Designing a minibinder against the Mucispirillum ATP synthase epsilon chain

The surface this binder covered on the Mucispirillum ATP synthase epsilon chain was mostly beta strand, a hydrophobic patch with loops and charged side chains around its edge.

Target sequence: MADKLFLELVSPEKLLVSSEVDNVFAVGLCGAFGLYPDHSPFCTELVPCVLTYAIGQETFKVIVSKGFLAVADNKVNVLVEKAVYVKDIDAAKIKAEYDVLSAELAGEIADNDIRREKETALKFCETALNN

Starting binder, 77 residues: MRRWRVKGEREGNLTIPKGESPTEIAREILREYRRLKAEAERLKPPGSEVLVTLTRKSSEDGESYRIQIKLIAREER

All structures and binding changes here came from a model's prediction of each interface, not from measurement.

At the start, the binder's first helix laid P22, T23, A26, I29 and L30 across a patch that included target V10, P12, L15, F68 and L79. Binder R27 hydrogen-bonded to the backbone of target P12, and binder Y33 to target E45, while binder R34 and K37 formed salt bridges with target E81 and E45, respectively. The binder's second strand ran alongside. A script made each variant from the template, meaning the best design up to that point, and all mutations were in the binder.

The first variant changed T to Q at position 23, K to S at 37 and A to R at 38, and computed binding stayed about level. Q23 lay against target P12 and K14, as threonine had. S37 gave up the salt bridge to target E45, while R38 gained one to target E117 and touched D113 beside it. Binder Y33 and E41 also reached target K66 and R116, respectively. Gains and losses may have cancelled, and the starting design remained the template.

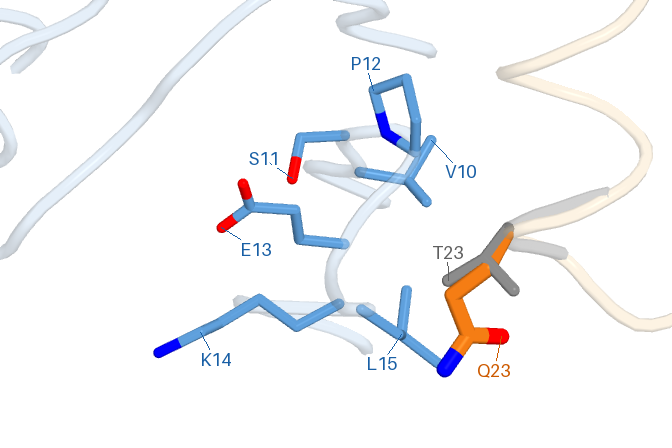
T to Q at position 23, with the old side chain in gray, the new one in orange and target residues V10 through L15 in blue. Here and below, any dashes link polar atoms that lie close in one sampled model; the description keeps to bonds found in a majority of the models.

With T to Q at position 23, E to R at 49 and V to T at 50, computed binding went up. Q23 kept the same neighbours, and R49 only grazed target C30. V50 had hardly reached target E45, but threonine, similar in size and carrying a hydroxyl, hydrogen-bonded to it. That bond was a plausible contributor, though it was not tested alone. This variant became the template.

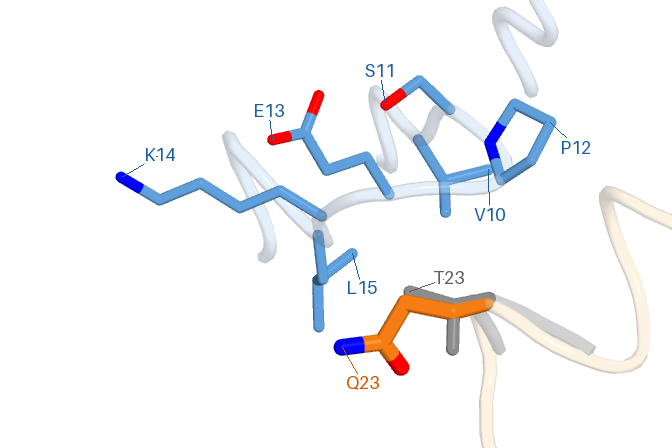
T to Q at position 23, beside target P12 and K14.

Computed binding fell sharply with P to M at position 22, Q to N at 23, Y to H at 33 and R to Q at 34. The model could not place this binder reliably, so any explanation rests on the old contacts. Histidine probably could not match tyrosine's reach to target E45 and F68, and neutral glutamine could not keep the salt bridge to target E81.

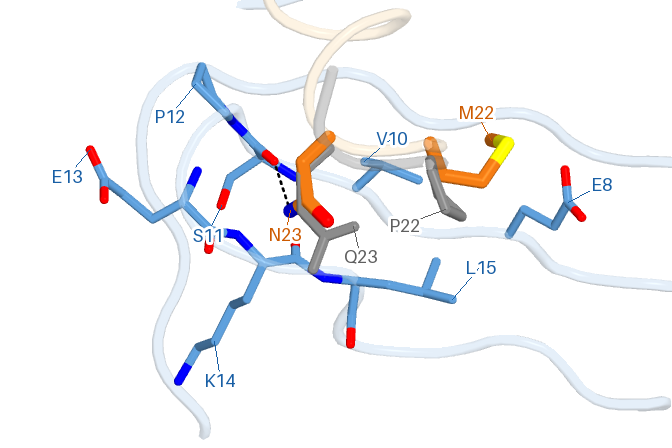
Q to N at position 23 and P to M at 22, near target P12, K14 and L15.

Next came P to F at position 22, A to L at 26 and L to F at 54, which sent computed binding far down. The original residues had rested on target L15, V10 and F68, respectively, and no dependable complex emerged without them. All the replacements were hydrophobic but larger, which suggests crowding.

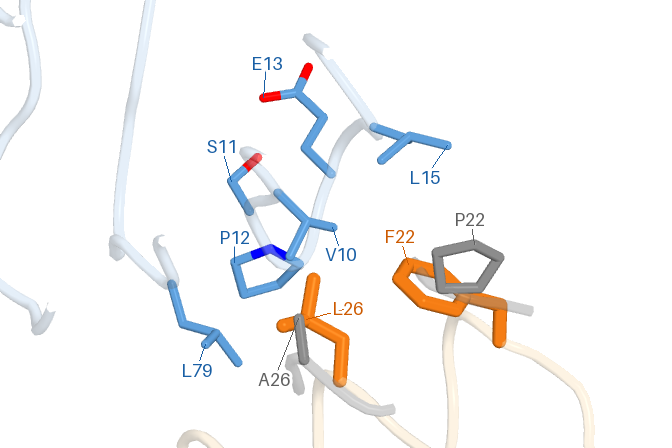
A to L at position 26 and P to F at 22, overlaid on the template's pose near target V10, L15 and L79.

Changing Q to N at position 23, R to Q at 34, K to Y at 37 and T to K at 50 lowered computed binding steeply. The binder's placement became uncertain. These mutations removed the side chains that made salt bridges to target E81 and E45, along with the hydroxyl bonded to the latter, so weaker pairing with the acidic edge was a likely cause.

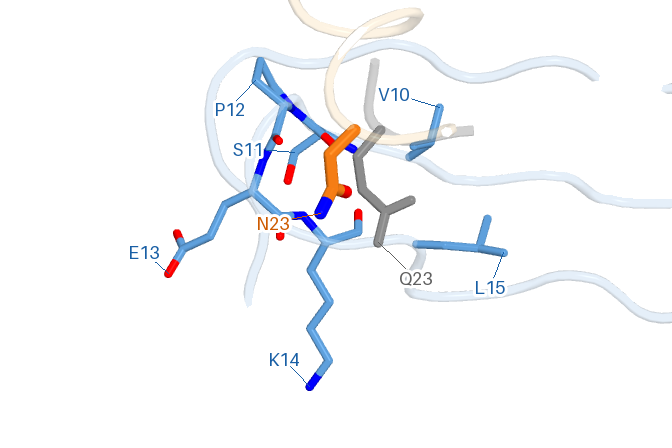
Q to N at position 23, overlaid on the template's pose beside target P12 and K14.

A variant with P to I at position 22, I to M at 29 and L to V at 30 showed a large drop in computed binding. In the template, L30 had nestled among target P12, L79, V80 and E81, with binder I29 on target F68 and L79. Valine is shorter and less suited to a helix, so it may have underfilled that site, although there was no trustworthy structure to check.

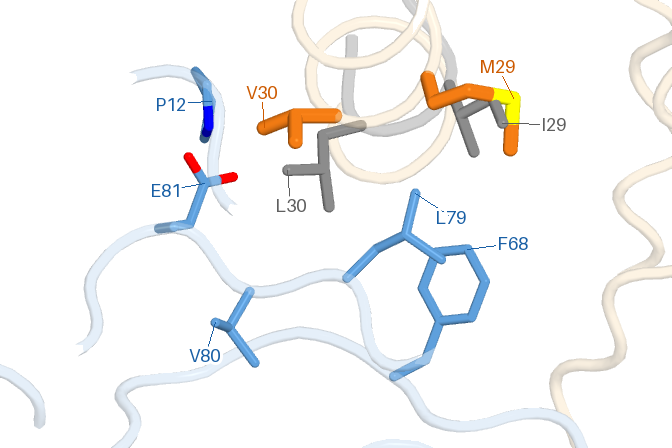
L to V at position 30 and I to M at 29, overlaid on the template's pose near target P12, F68 and L79.

Computed binding went far down after P to E at position 22, R to E at 27, R to K at 34 and K to Q at 37. No clear docking arrangement remained. Glutamate's side chain could not donate the hydrogen bond that R27 had given the backbone of target P12, and at position 22 it would put a charge against hydrophobic target L15. Losing the salt bridge from position 37 may have added to the cost.

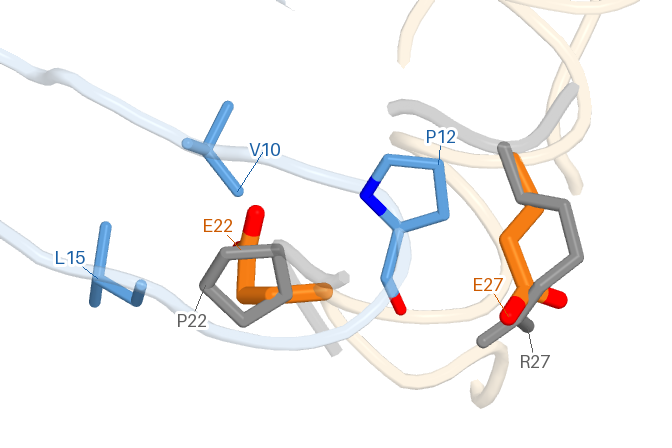
P to E at position 22 and R to E at 27, overlaid on the template's pose near target V10, P12 and L15.

The combination of P to H at position 22, Q to F at 23, A to Q at 26 and L to I at 51 cut computed binding heavily. Binder L51 had only brushed target C43, whereas the other residues sat directly on the target stretch from V10 to L15. Extra bulk there might explain why the model found no convincing fit.

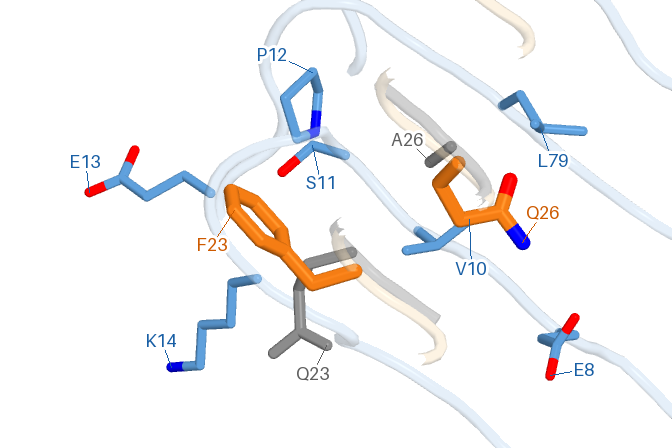
Q to F at position 23 and A to Q at 26, overlaid on the template's pose near target V10, P12 and K14.

With Q to E at position 23, T to V at 50, T to I at 53 and S to P at 58, computed binding went down. E23 gained a hydrogen bond to the backbone of target L15, but V50 lost the one to target E45, and binder V52 came away from target T44. This fit a useful role for the T50 hydroxyl, though proline could also have disturbed the binder's strand.

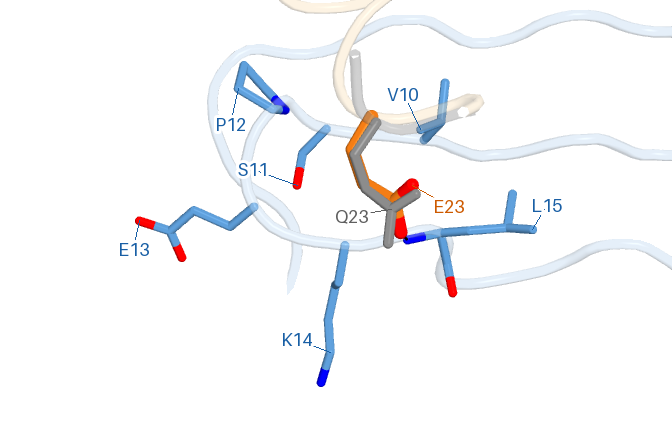
Q to E at position 23, beside target P12, K14 and L15.

Changing I to L at position 29, A to R at 38, V to I at 52 and T to E at 53 raised computed binding. V52 had touched target T44 and E45, and isoleucine, one carbon larger, also reached target C43 and F68. Binder L29 kept target L79 but left F68, while R38 and E53 made only glancing contact with the target. Fuller packing at position 52 was a reasonable explanation, and the whole set passed into the new template.

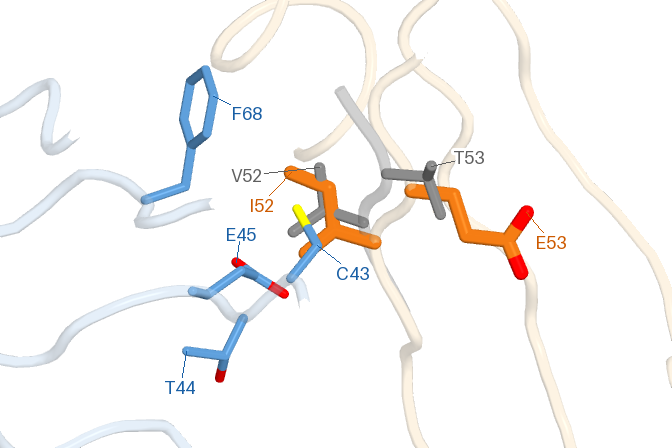
V to I at position 52 and T to E at 53, near target C43, T44, E45 and F68.

Computed binding plunged with P to F at position 22, R to K at 27 and I to K at 52. The model gave no reliable complex. Lysine at 52 might have paired with target E45, but it also brought a charge to where isoleucine had covered target C43 and F68. The mutations facing target L15 and P12 could have hurt as well.

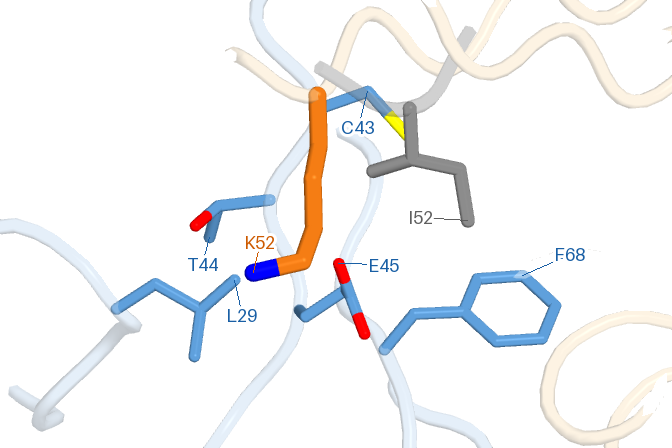
I to K at position 52, overlaid on the template's pose near target C43, E45 and F68.

For Q to D at position 23, A to W at 26 and I to T at 52, computed binding was far lower. A26 had been tucked against target V10 and L79, where tryptophan probably had no room, and threonine offered less hydrophobic surface than I52. The binder's position was too uncertain to confirm either idea.

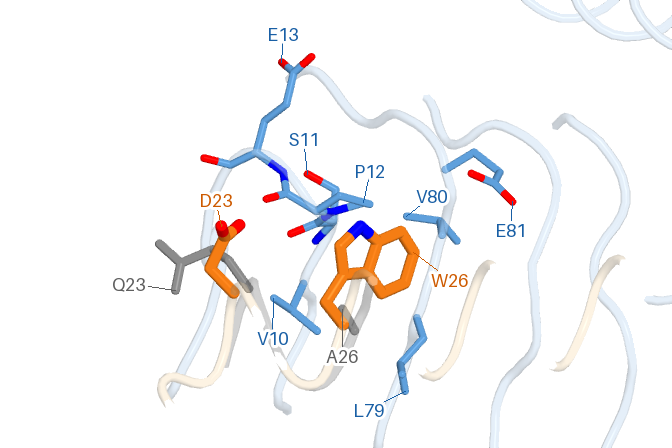
A to W at position 26 and Q to D at 23, overlaid on the template's pose near target V10, P12 and L79.

Another variant carried K to V at position 7, K to S at 37 and S to F at 64, and computed binding rose. S37 exchanged lysine's salt bridge with target E45 for a hydrogen bond to target K66. Binder Y33 also settled against that target lysine, and binder E41 against target R116. Neither V7 nor F64 held a steady contact, so the interface did not explain any part they played. Since S37 had appeared earlier with no net gain, its value may depend on context. This variant became the template.

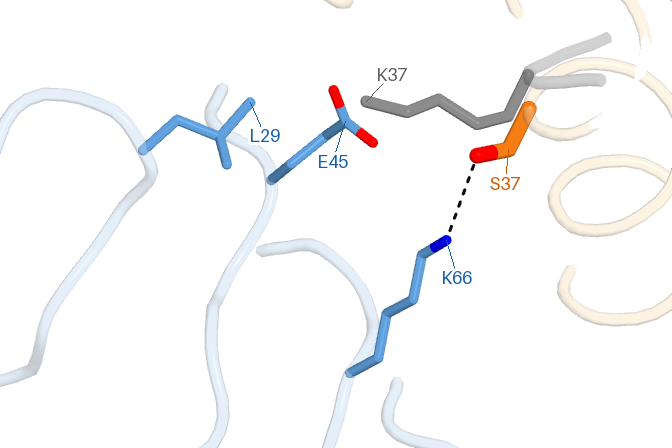
K to S at position 37, near target L29, E45 and K66.

Mutating L to M at position 30, R to M at 49, I to Q at 52 and L to F at 54 brought computed binding down sharply. Binder L30 and I52 had both leaned on target F68. A more flexible side chain at one site and a polar one at the other may have loosened this cluster, leaving no well-defined complex.

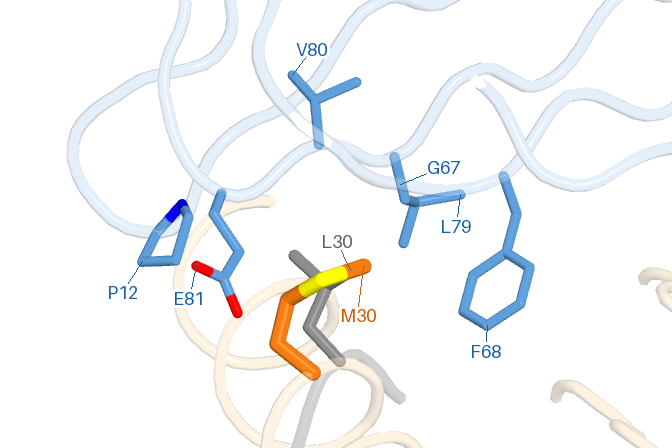
L to M at position 30, among target P12, F68, L79, V80 and E81.

After L to N at position 30, I to L at 52 and L to I at 54, computed binding fell a long way. The model could not settle on a placement. Asparagine seemed a poor match for target P12, F68 and L79, which leucine had covered, though the altered branching at 52 and 54 could also have mattered.

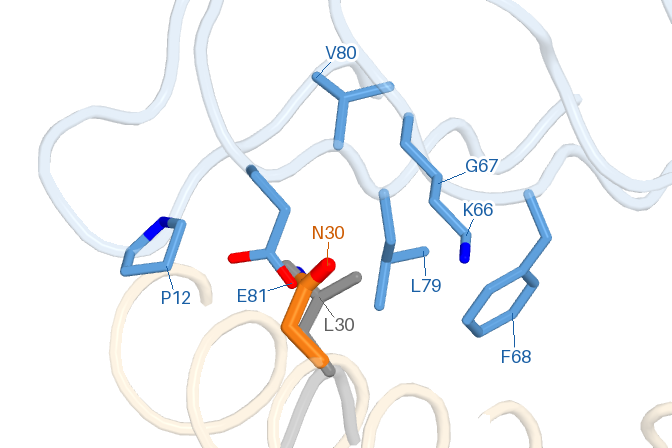
L to N at position 30, overlaid on the template's pose near target P12, F68 and L79.

Computed binding dropped steeply with E to P at position 24, S to K at 37 and R to E at 49. No dependable arrangement was predicted. Lysine replaced the serine bonded to target K66, but earlier templates had tolerated it. E24 had no steady target contact and R49 very little, so the old contacts explained this poorly. Proline may have altered the start of the helix.

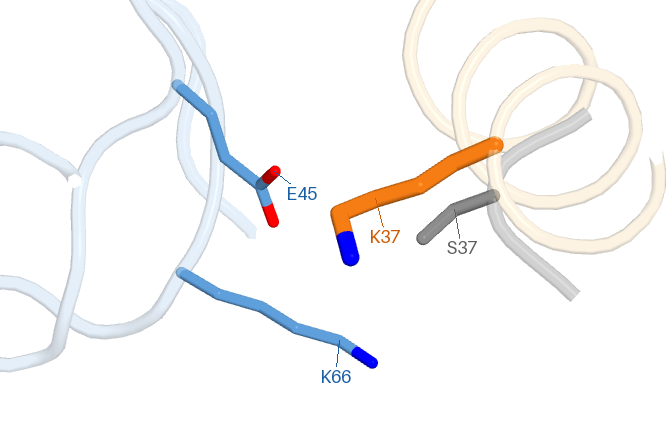
S to K at position 37, near target E45 and K66.

The mutations P to I at position 22, Q to S at 23 and R to H at 34 greatly reduced computed binding. The old residues had met target L15, K14 and E81, respectively, and the new ones could not be located with confidence. Histidine, shorter than arginine and mostly neutral, was unlikely to preserve the salt bridge.

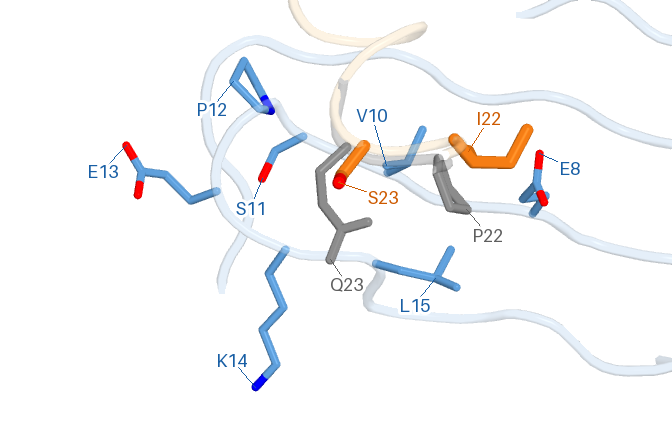
Q to S at position 23 and P to I at 22, overlaid on the template's pose near target P12, K14 and L15.

With Q to E at position 23, L to W at 30, R to E at 38 and R to F at 56, computed binding went far down. The model offered no credible fit. Tryptophan probably overfilled the leucine site, and E38 would have faced a like charge where the template's R38 had formed a salt bridge with target E117.

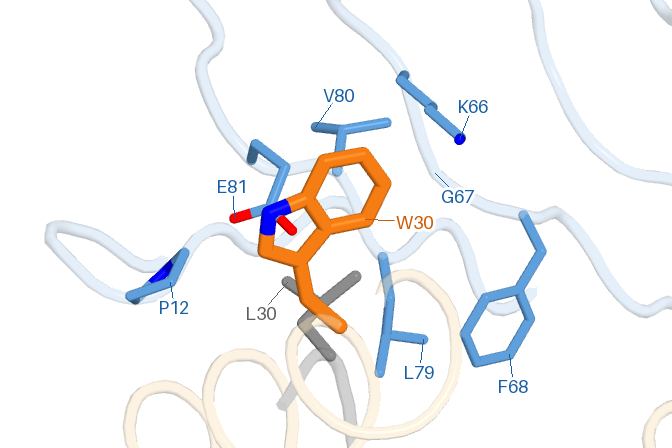
L to W at position 30, overlaid on the template's pose near target P12, F68, L79 and E81.

The best design overall was the template that introduced V7, S37 and F64, having inherited Q23, R49 and T50 and then L29, R38, I52 and E53. Its computed binding was far above that of the start, and its interface was predicted with confidence.

Final binder: MRRWRVVGEREGNLTIPKGESPQEIARELLREYRRLSREAERLKPPGSRTLIELTRKSSEDGEFYRIQIKLIAREER

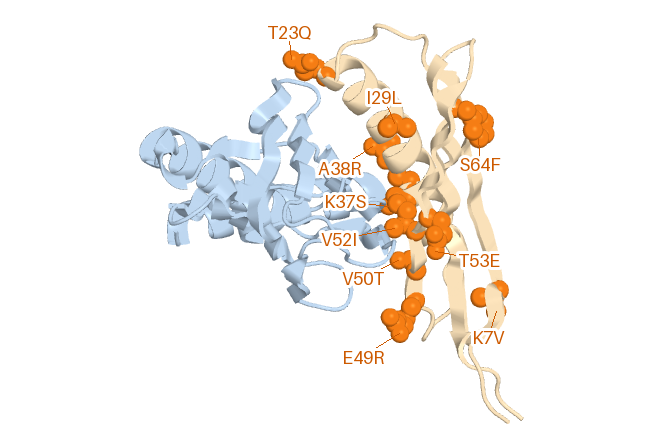
The whole final complex, with the target in pale blue, the binder in pale orange and side chains that differ from the start as orange spheres.

For this target, the predictions favored a closely fitted hydrophobic centre. That meant proline at binder position 22 against target L15, a small alanine at 26 against target V10 and L79, leucine at 29 on target L79, and leucine at 30 among target P12, F68 and L79. From the binder's strand, isoleucine at 52 covered target C43 through E45 and F68.

Around that centre, they favored matched polar partners. Binder Y33 and T50 offered hydroxyls to target E45, and arginines at binder positions 27, 34 and 38 met the target's P12 backbone, E81 and E117, respectively. Binder Q23 lay on target K14 and binder E41 on target R116, and in this setting a serine at 37 suited target K66.

The predictions disfavored variants that replaced binder P22, R27 or R34, enlarged A26, changed the shape or polarity of L30, removed the T50 hydroxyl or put a polar side chain at 52. Every variant carried several mutations, so these are patterns across combinations, and no single substitution was tested on its own.